Biochemist: Which surface of the target does this nanobody cover? The target is the bacterial biopolymer transporter Tol, possibly a single domain of it.

Target sequence: MQTPKSKVFWLAGVEVATGKGIRYPIQRQHWSVHFNLSPDGKRFAGDGGGPRSVAAPGNGQWIYLFTPRGRELQVEKLVDLRNHDYRLEPNVTFTPDGKWVVFRSNMHGGSHVYAVEVAPAP

Starting nanobody: QVQLQESGGGLVQAGGSLRLSCAASERSIRLNVMGWFRQAPGREREFLAQIYLGDGRTYYAESVKDRTTISRDNAKNTVYLEMNNLNADDTGIYFCAAGRIISLDGVTPFKYWGQGTQVTVSS

Predicted complex (target, then binder):
């Protein structure tokens, strides 16, 4: 899903009833190594990227929450990853109930698994 | 700004118990985890216990788990630490800590810290 050759990065979804892909443009500052769809299908989490990631270097070292609004994504910054070394990929994932975003990080030394609570979907 | 206020410290006899409380006085930030640490003179700060405020799960340092309980009262934004069978090695400053992100496999990297309360264990 990542395309380092374009100015715009897309997050693709599939509308199951019709089989059509749904594409949401993602601004460069929000490009992420991994994305994860919430269990209810309404939101995406992204894990940002570091200087050597496929995502744009130096942009957006955050855990992001993306909420579709029409054809665009509203973006919220959940966790500051400025001290994270992206040689360890955070691998962002929602919990099954959709209340938490789980990721791993070396931002405090070692490799640990963290979670941050997200607000209920609108 | 979150402010954490510890209470319940003081002088305790060996073999006795301590019961500490920590109240969050500014409630403008959603907190997801609270915990307790202690520091003896000349030693590094030591993790004791943490509790997840959403579901109440607890995690204890191995060295104290057999005699320590952390609990919460979410209505009062307060957590409690109880430790039994105290000895002189339990003397130190006890700190409350709190944070928004939680660790699922270790000690949470707490962002907010109280000023600490002195506990002194006498023979």
């Amino acid at each position: 899903m990542q395309t380092p050759k374009s100015k715009v990065f897309w997050l693709a979804g599939v509308e199951v009833a019709t089989g059509k892909g749904i594409r949401y443009p993602i601004q460069r500052q929000h490009w992420s190594v991994h994305f994860n769809l919430s269990p209810d299908g309404k939101r995406f989490a992204g894990d940002g990227g570091g200087p050597r990631s496929v995502a744009a270097p130096g942009n957006g070292q955050w855990i992001y929450l993306f909420t579709p609004r029409g054809r665009e994504l509203q973006v919220e910054k959940l966790v500051d990853l400025r001290n994270h070394d992206y040689r360890l990929e955070p691998n962002v994932t929602f919990t099954p109930d959709g209340k938490w975003v789980v990721f791993r990080s070396n931002m405090h030394g070692g490799s640990h698994v963290y979670a941050v609570e997200v607000a209920p979907a609108p | 700004q979150v402010q954490l206020q510890e209470s319940g410290g003081g002088l305790v006899q060996a073999g006795g118990s301590l019961r500490l409380s920590c109240a969050a006085s500014e409630r403008s930030i959603r907190l997801n985890v609270m915990g307790w640490f202690r520091q003896a003179p000349g030693r590094e700060r030591e993790f004791l216990a943490q509790i997840y405020l959403g579901d109440g799960r607890t995690y204890y340092a191995e060295s104290v788990k057999d005699r320590t309980t952390i609990s919460r009262d979410n209505a009062k934004n307060t957590v409690y630490l109880e430790m039994n069978n105290l000895n002189a090695d339990d003397t130190g400053i006890y700190f409350c800590a709190a944070g928004r992100i939680i660790s699922l496999d270790g000690v949470t990297p707490f962002k907010y810290w109280g000023q600490g309360t002195q506990v002194t264990v006498s023979s």

Structural biologist: It covers a patch of beta strands and an adjoining loop. The binder's CDR3 runs along the target strand from His112 to Glu117, making backbone hydrogen bonds with it, while CDR1 lies by the target's Trp100 and Glu117. All the structures and binding outcomes here come from computed predictions, with nothing measured. Residues are numbered sequentially along each chain, with no antibody scheme, and each design is compared with its parent, the best design up to that point.

Biochemist: What does P109V, in the binder's CDR3, do?

Structural biologist: It is predicted to diminish binding greatly. In the parent, the binder's Pro109 rests against the target's His108 and Tyr114. With valine, the nanobody cannot be placed reliably, so its new contacts are unknown. Proline restricts the backbone as well as offering a nonpolar ring, and this loop may depend on that restraint. The starting design remains the parent.

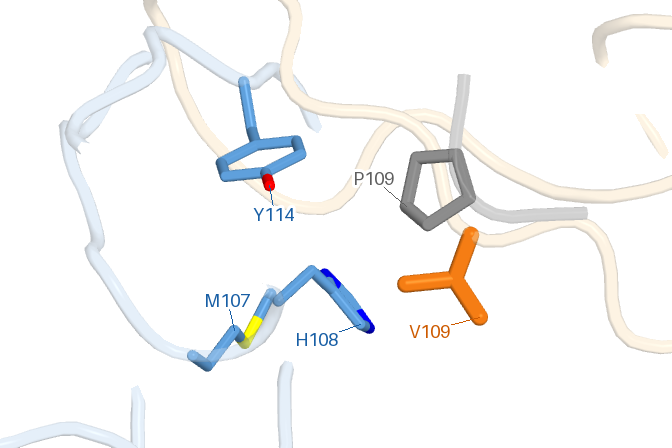
P109V laid onto the parent's pose near target Met107, His108 and Tyr114, with the old side chain gray, the new one orange and target residues blue. Each close-up shows one of several predicted models, with close polar atoms joined by dashes; the text counts only contacts that most of the models share.

Biochemist: And S103W, in the same loop?

Structural biologist: Predicted affinity is much lower. The binder's Ser103 sits against the target's Tyr114, between the binder residues that pair with the target's backbone. The tryptophan design has no dependable bound structure. Its large indole might crowd that pairing, though this is only an inference.

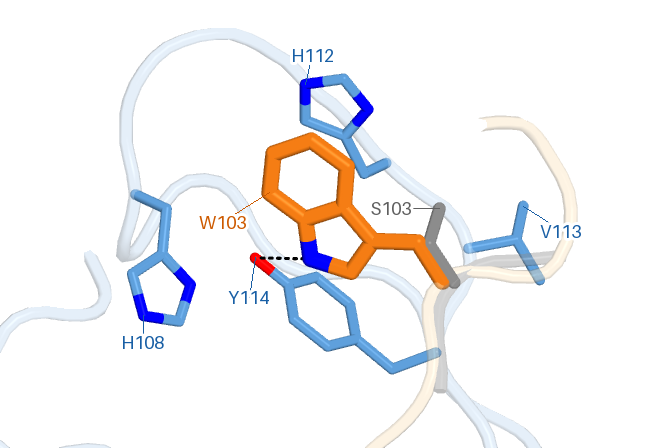
S103W with target His108, His112, Val113 and Tyr114.

Biochemist: How does L104T, one position along, fare?

Structural biologist: It underperforms in silico. The binder's Leu104 nestles among the target's Val102, Val113 and Ala115, and its backbone hydrogen-bonds to that of Val113. No trustworthy complex emerges with threonine. It is shorter and carries a hydroxyl, so it probably covers this nonpolar patch less well.

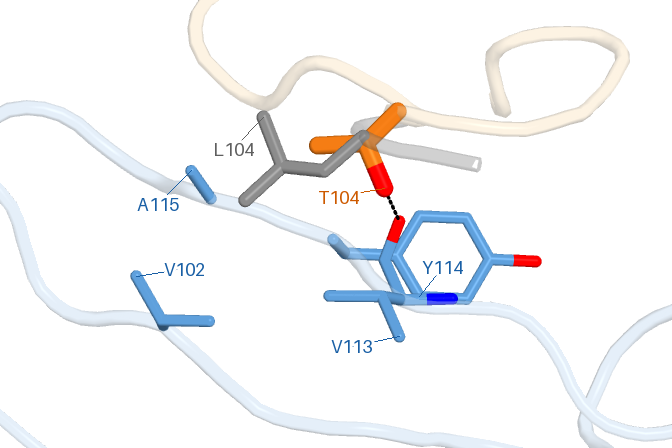
L104T with target Val102, Val113, Tyr114 and Ala115.

Biochemist: What about N32L, in CDR1?

Structural biologist: That mutation is predicted to diminish binding. The binder's Asn32 lies against the target's Trp100, whereas the leucine design's placement is uncertain. Leucine might seem a natural partner for an indole ring, but added hydrophobicity does not pay here. Its shape or the loss of the polar amide could be responsible.

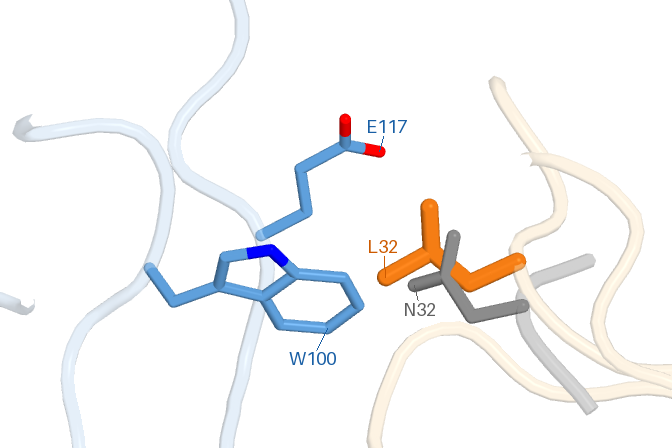
N32L with target Trp100 and Glu117.

Biochemist: Back in CDR3, what happens with D105L?

Structural biologist: Predicted affinity is lower. The binder's Asp105 touches the target's His112 and Val113, hydrogen-bonding to the histidine and to the valine's backbone. A leucine side chain cannot form hydrogen bonds, which is a plausible cause, although the new complex is too uncertain to inspect.

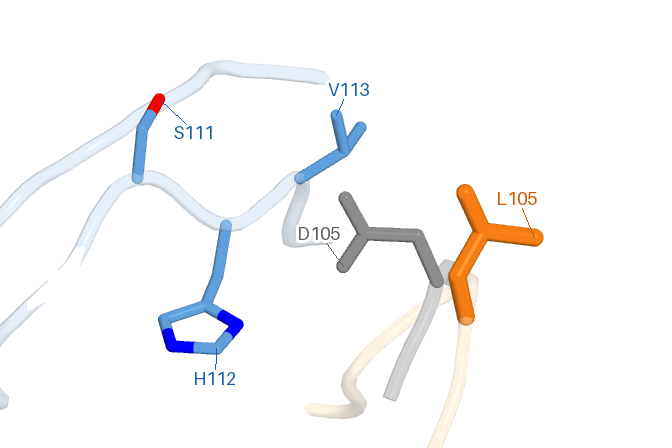
D105L with target Ser111, His112 and Val113.

Biochemist: How does S103L compare with the parent?

Structural biologist: It underperforms in silico. Serine's contact with the target's Tyr114 gives way to a model with no well-defined binding position. Leucine, like tryptophan, is bulkier and more hydrophobic than serine, which suggests that simply adding nonpolar surface does not suit this spot.

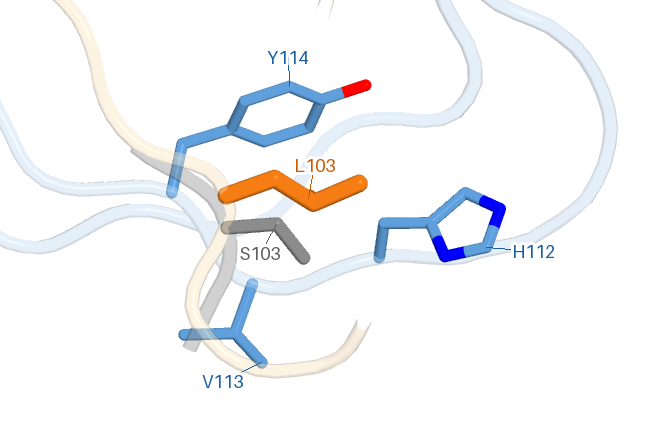
S103L with target His112, Val113 and Tyr114.

Biochemist: What comes of I102Y, L104M and D105S together?

Structural biologist: Predicted affinity is far lower. In the parent, the binder's Ile102 touches the target's Trp100 and Ala115 and pairs with the backbone of Ala115. Binder Leu104 supplies nonpolar contacts and pairs with target Val113, and binder Asp105 hydrogen-bonds to target His112. The new design has no reliable placement. Changing so much of the paired segment may disturb its fit, but no single mutation can take the blame.

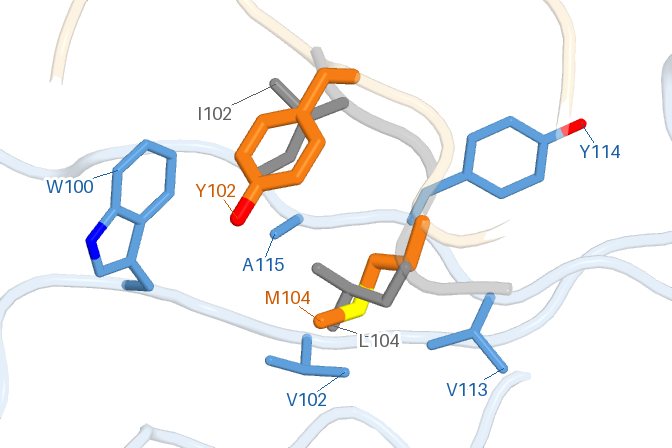
L104M and I102Y with target Trp100, Val102, Val113, Tyr114 and Ala115.

Biochemist: And S103N?

Structural biologist: It is predicted to boost binding, and this design becomes the parent. The binder's Asn103 keeps the contact with the target's Tyr114 and also reaches His112. A modestly longer polar side chain seems to fit beside those rings better than serine, leucine or tryptophan. The gain comes even though the binder's Asp105 loses its contact with target Val113, including the hydrogen bond to its backbone.

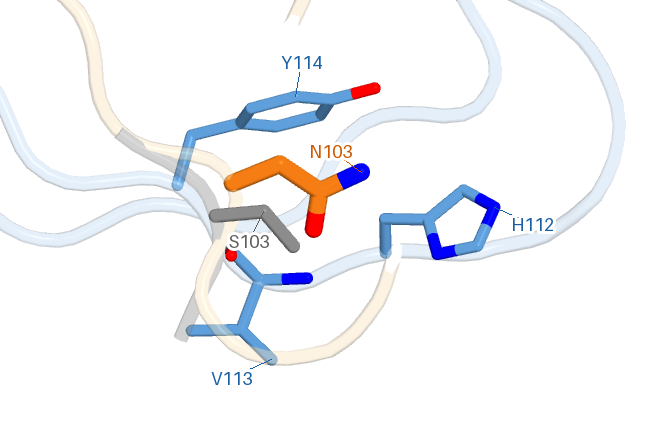
S103N with target His112, Val113 and Tyr114.

Biochemist: What about combining S28G, G99D and P109V?

Structural biologist: That design outperforms the parent in silico by a wide margin, and all three mutations are carried forward. Binder positions 28, in CDR1, and 99, in CDR3, make no persistent target contact before or after. The binder's Val109 touches the target's His108 but lacks proline's contact with Tyr114. Meanwhile, binder Asp105 regains its hydrogen bond to the backbone of target Val113.

These contacts hardly explain so large a gain, and a change in loop conformation is only a guess. P109V alone is strongly unfavorable in the starting design, so either its effect depends on the surrounding sequence or the other mutations outweigh it.

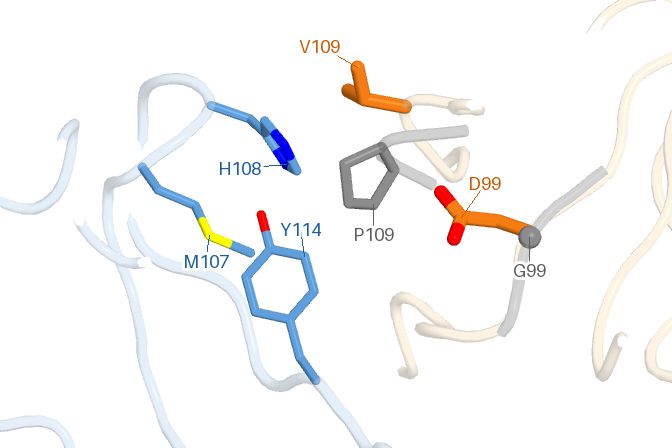
P109V and G99D with target Met107, His108 and Tyr114.

Biochemist: What does N103G do to this parent?

Structural biologist: It is predicted to diminish binding sharply. Asparagine lies against the target's His112 and Tyr114, while glycine only grazes Val113 and Tyr114. The binder's Leu104 picks up a contact with target Val102, but that does not compensate. Removing the side chain probably leaves a gap and may loosen the paired segment.

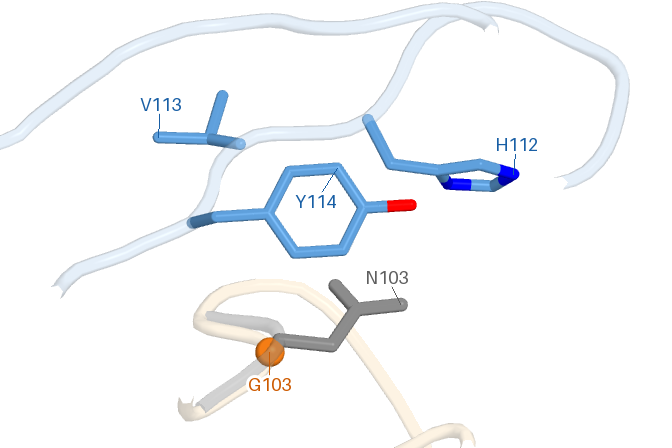
N103G with target His112, Val113 and Tyr114.

Biochemist: And I102V, next door?

Structural biologist: Predicted affinity is about the same, so the parent keeps isoleucine. Valine preserves the backbone hydrogen bond with the target's Ala115 but gives up isoleucine's packing against Trp100 and Ala115. That suggests the backbone pairing matters more here than the extra carbon. Both residues are beta-branched and well suited to an extended strand.

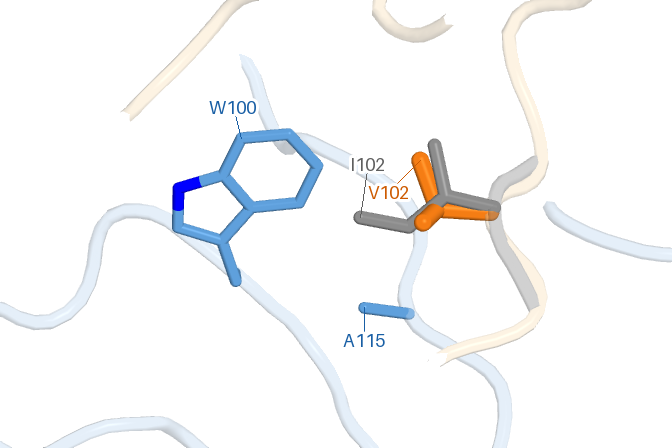
I102V with target Trp100 and Ala115.

Biochemist: How does the design with N32S, Y52R and V107R fare?

Structural biologist: It underperforms in silico and is set aside. In this parent, the binder's Asn32 touches the target's Trp100 and hydrogen-bonds to Glu117, and serine keeps only the Trp100 contact. Binder positions 52, in CDR2, and 107, in CDR3, have no lasting target contact in either design. The binder's Arg100 gains a salt bridge with target Glu76 and contacts with Leu78 and Val116, so new contacts alone do not ensure a better prediction. The lost hydrogen bond might matter, but this design cannot separate the mutations.

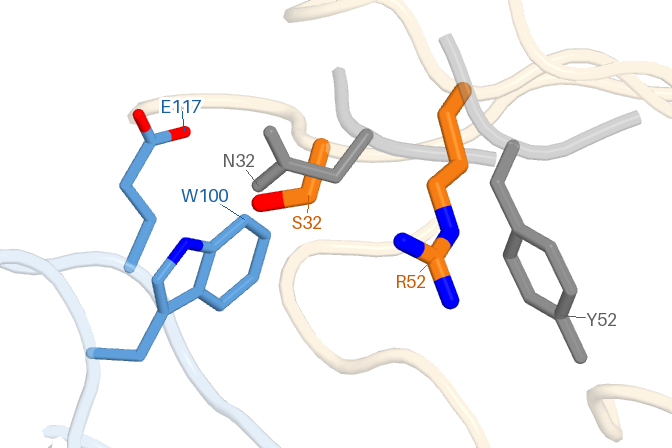
N32S and Y52R with target Trp100 and Glu117.

Biochemist: What is the outcome of L104E?

Structural biologist: Predicted affinity is much lower. The parent's Leu104 lies against the target's Val113, Tyr114 and Ala115 and pairs with the backbone of Val113. With glutamate, the nanobody shifts, that pairing disappears, and the new residue meets target His108, His112 and Tyr114.

The disturbance reaches CDR1. The binder's Arg30 loses its salt bridge with target Glu117 and ends up against Glu76, close to the like charge of target Arg69. Binder Asn32 trades target Trp100 for Ala119. Burying a carboxylate is costly, so this result, like the threonine one, points to a need for a nonpolar side chain.

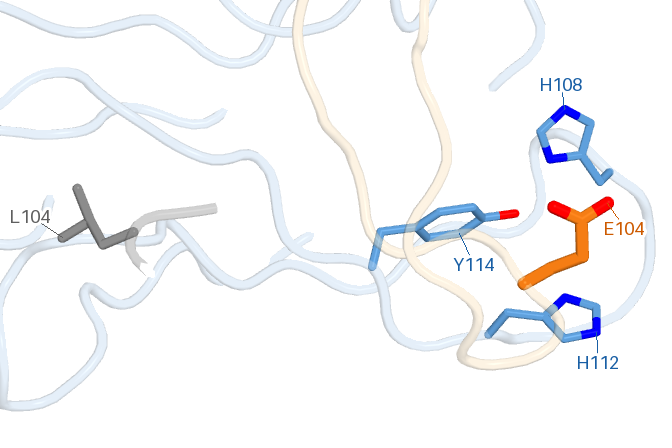
L104E, with the old binder laid onto the new pose, near target His108, His112 and Tyr114.

Biochemist: What about Y52R on its own?

Structural biologist: It outperforms the parent in silico and takes its place. Neither tyrosine nor arginine at this CDR2 position touches the target consistently, and the only contact change is that binder Ile102 stops packing against target Ala115. The contacts therefore do not explain the gain. It does imply that the earlier setback with Y52R involves N32S, V107R or the way the mutations combine.

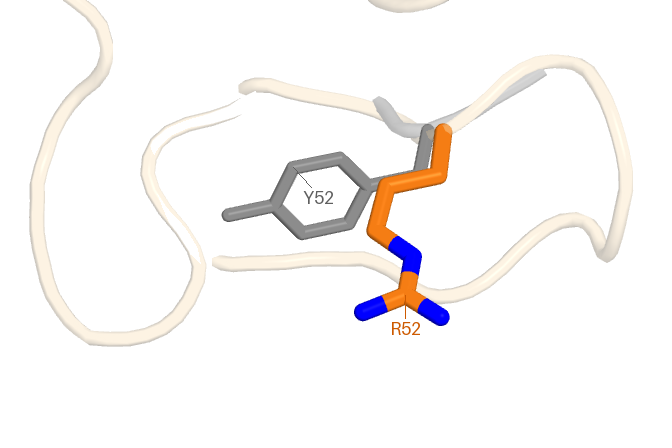
Y52R, with no target residue near enough to be drawn.

Biochemist: How does N103F do?

Structural biologist: It is predicted to diminish binding, so asparagine stays. Phenylalanine keeps the contacts with the target's His112 and Tyr114 and adds His108, yet the wider reach brings no benefit. Taken with serine, glycine, leucine and tryptophan, it suggests that this position favors a compact polar side chain just long enough to reach His112.

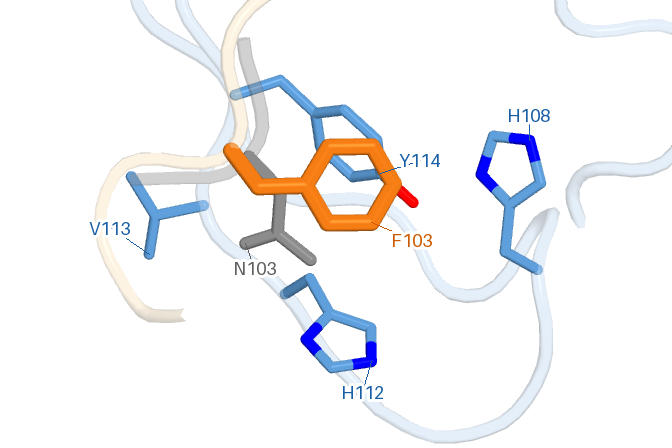
N103F with target His108, His112, Val113 and Tyr114.

Biochemist: And N32G?

Structural biologist: Predicted affinity is essentially unchanged, and the parent is retained. Glycine only brushes the target's Trp100, where asparagine rests against it. The binder's Arg30 loses its salt bridge with target Glu117, while binder Arg100 gains a contact with target Val116. Either these changes offset each other or those CDR1 contacts contribute little.

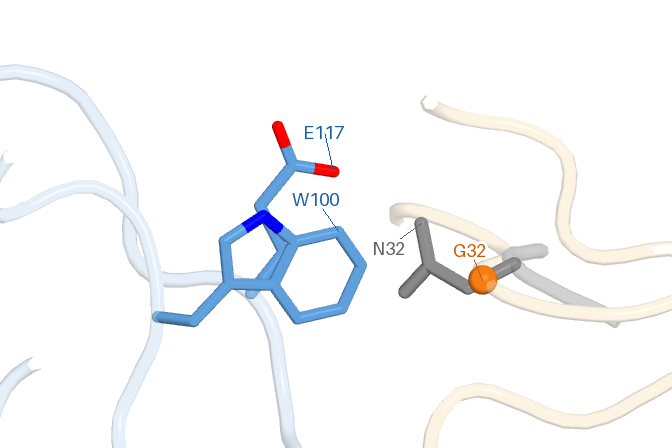
N32G with target Trp100 and Glu117.

Biochemist: Which design comes out best overall?

Structural biologist: The one carrying S28G, Y52R, G99D, S103N and P109V. Its predicted affinity is far higher than the starting nanobody's, and its interface is modelled with confidence.

Final sequence: QVQLQESGGGLVQAGGSLRLSCAASERGIRLNVMGWFRQAPGREREFLAQIRLGDGRTYYAESVKDRTTISRDNAKNTVYLEMNNLNADDTGIYFCAADRIINLDGVTVFKYWGQGTQVTVSS

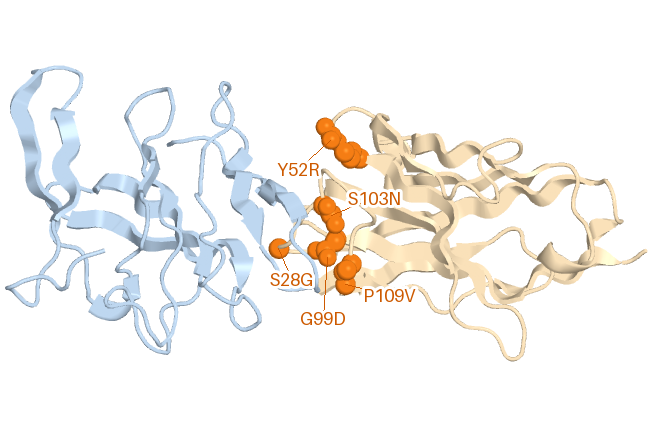
The whole final complex, with the target pale blue, the binder pale orange and side chains that differ from the start as orange spheres.

Biochemist: So what does this target want from a binder?

Structural biologist: The predictions favor a CDR3 that pairs with the target's strand, with binder positions 102 and 104 hydrogen-bonded to the backbones of target Ala115 and Val113, respectively. Position 102 accepts isoleucine or valine. Position 103 does best with asparagine against target His112 and Tyr114, position 104 with nonpolar leucine, and position 105 with aspartate hydrogen-bonding to target His112 and the Val113 backbone.

Around that core, binder Ile101 touches target Val79 and Tyr114, binder Arg100 hydrogen-bonds to the backbone of target Leu78, and binder Val109 meets target His108. The contacts of binder Arg30 with target Glu117 and of binder Asn32 with target Trp100 appear more negotiable. The predictions also favor arginine at binder position 52, and Gly28, Asp99 and Val109 as a set, for reasons the contacts leave open.

In the binder, they argue against glycine or bulky hydrophobic residues at 103, polar or charged residues at 104, leucine at 32 or 105, and valine at 109 as a lone change to the starting sequence.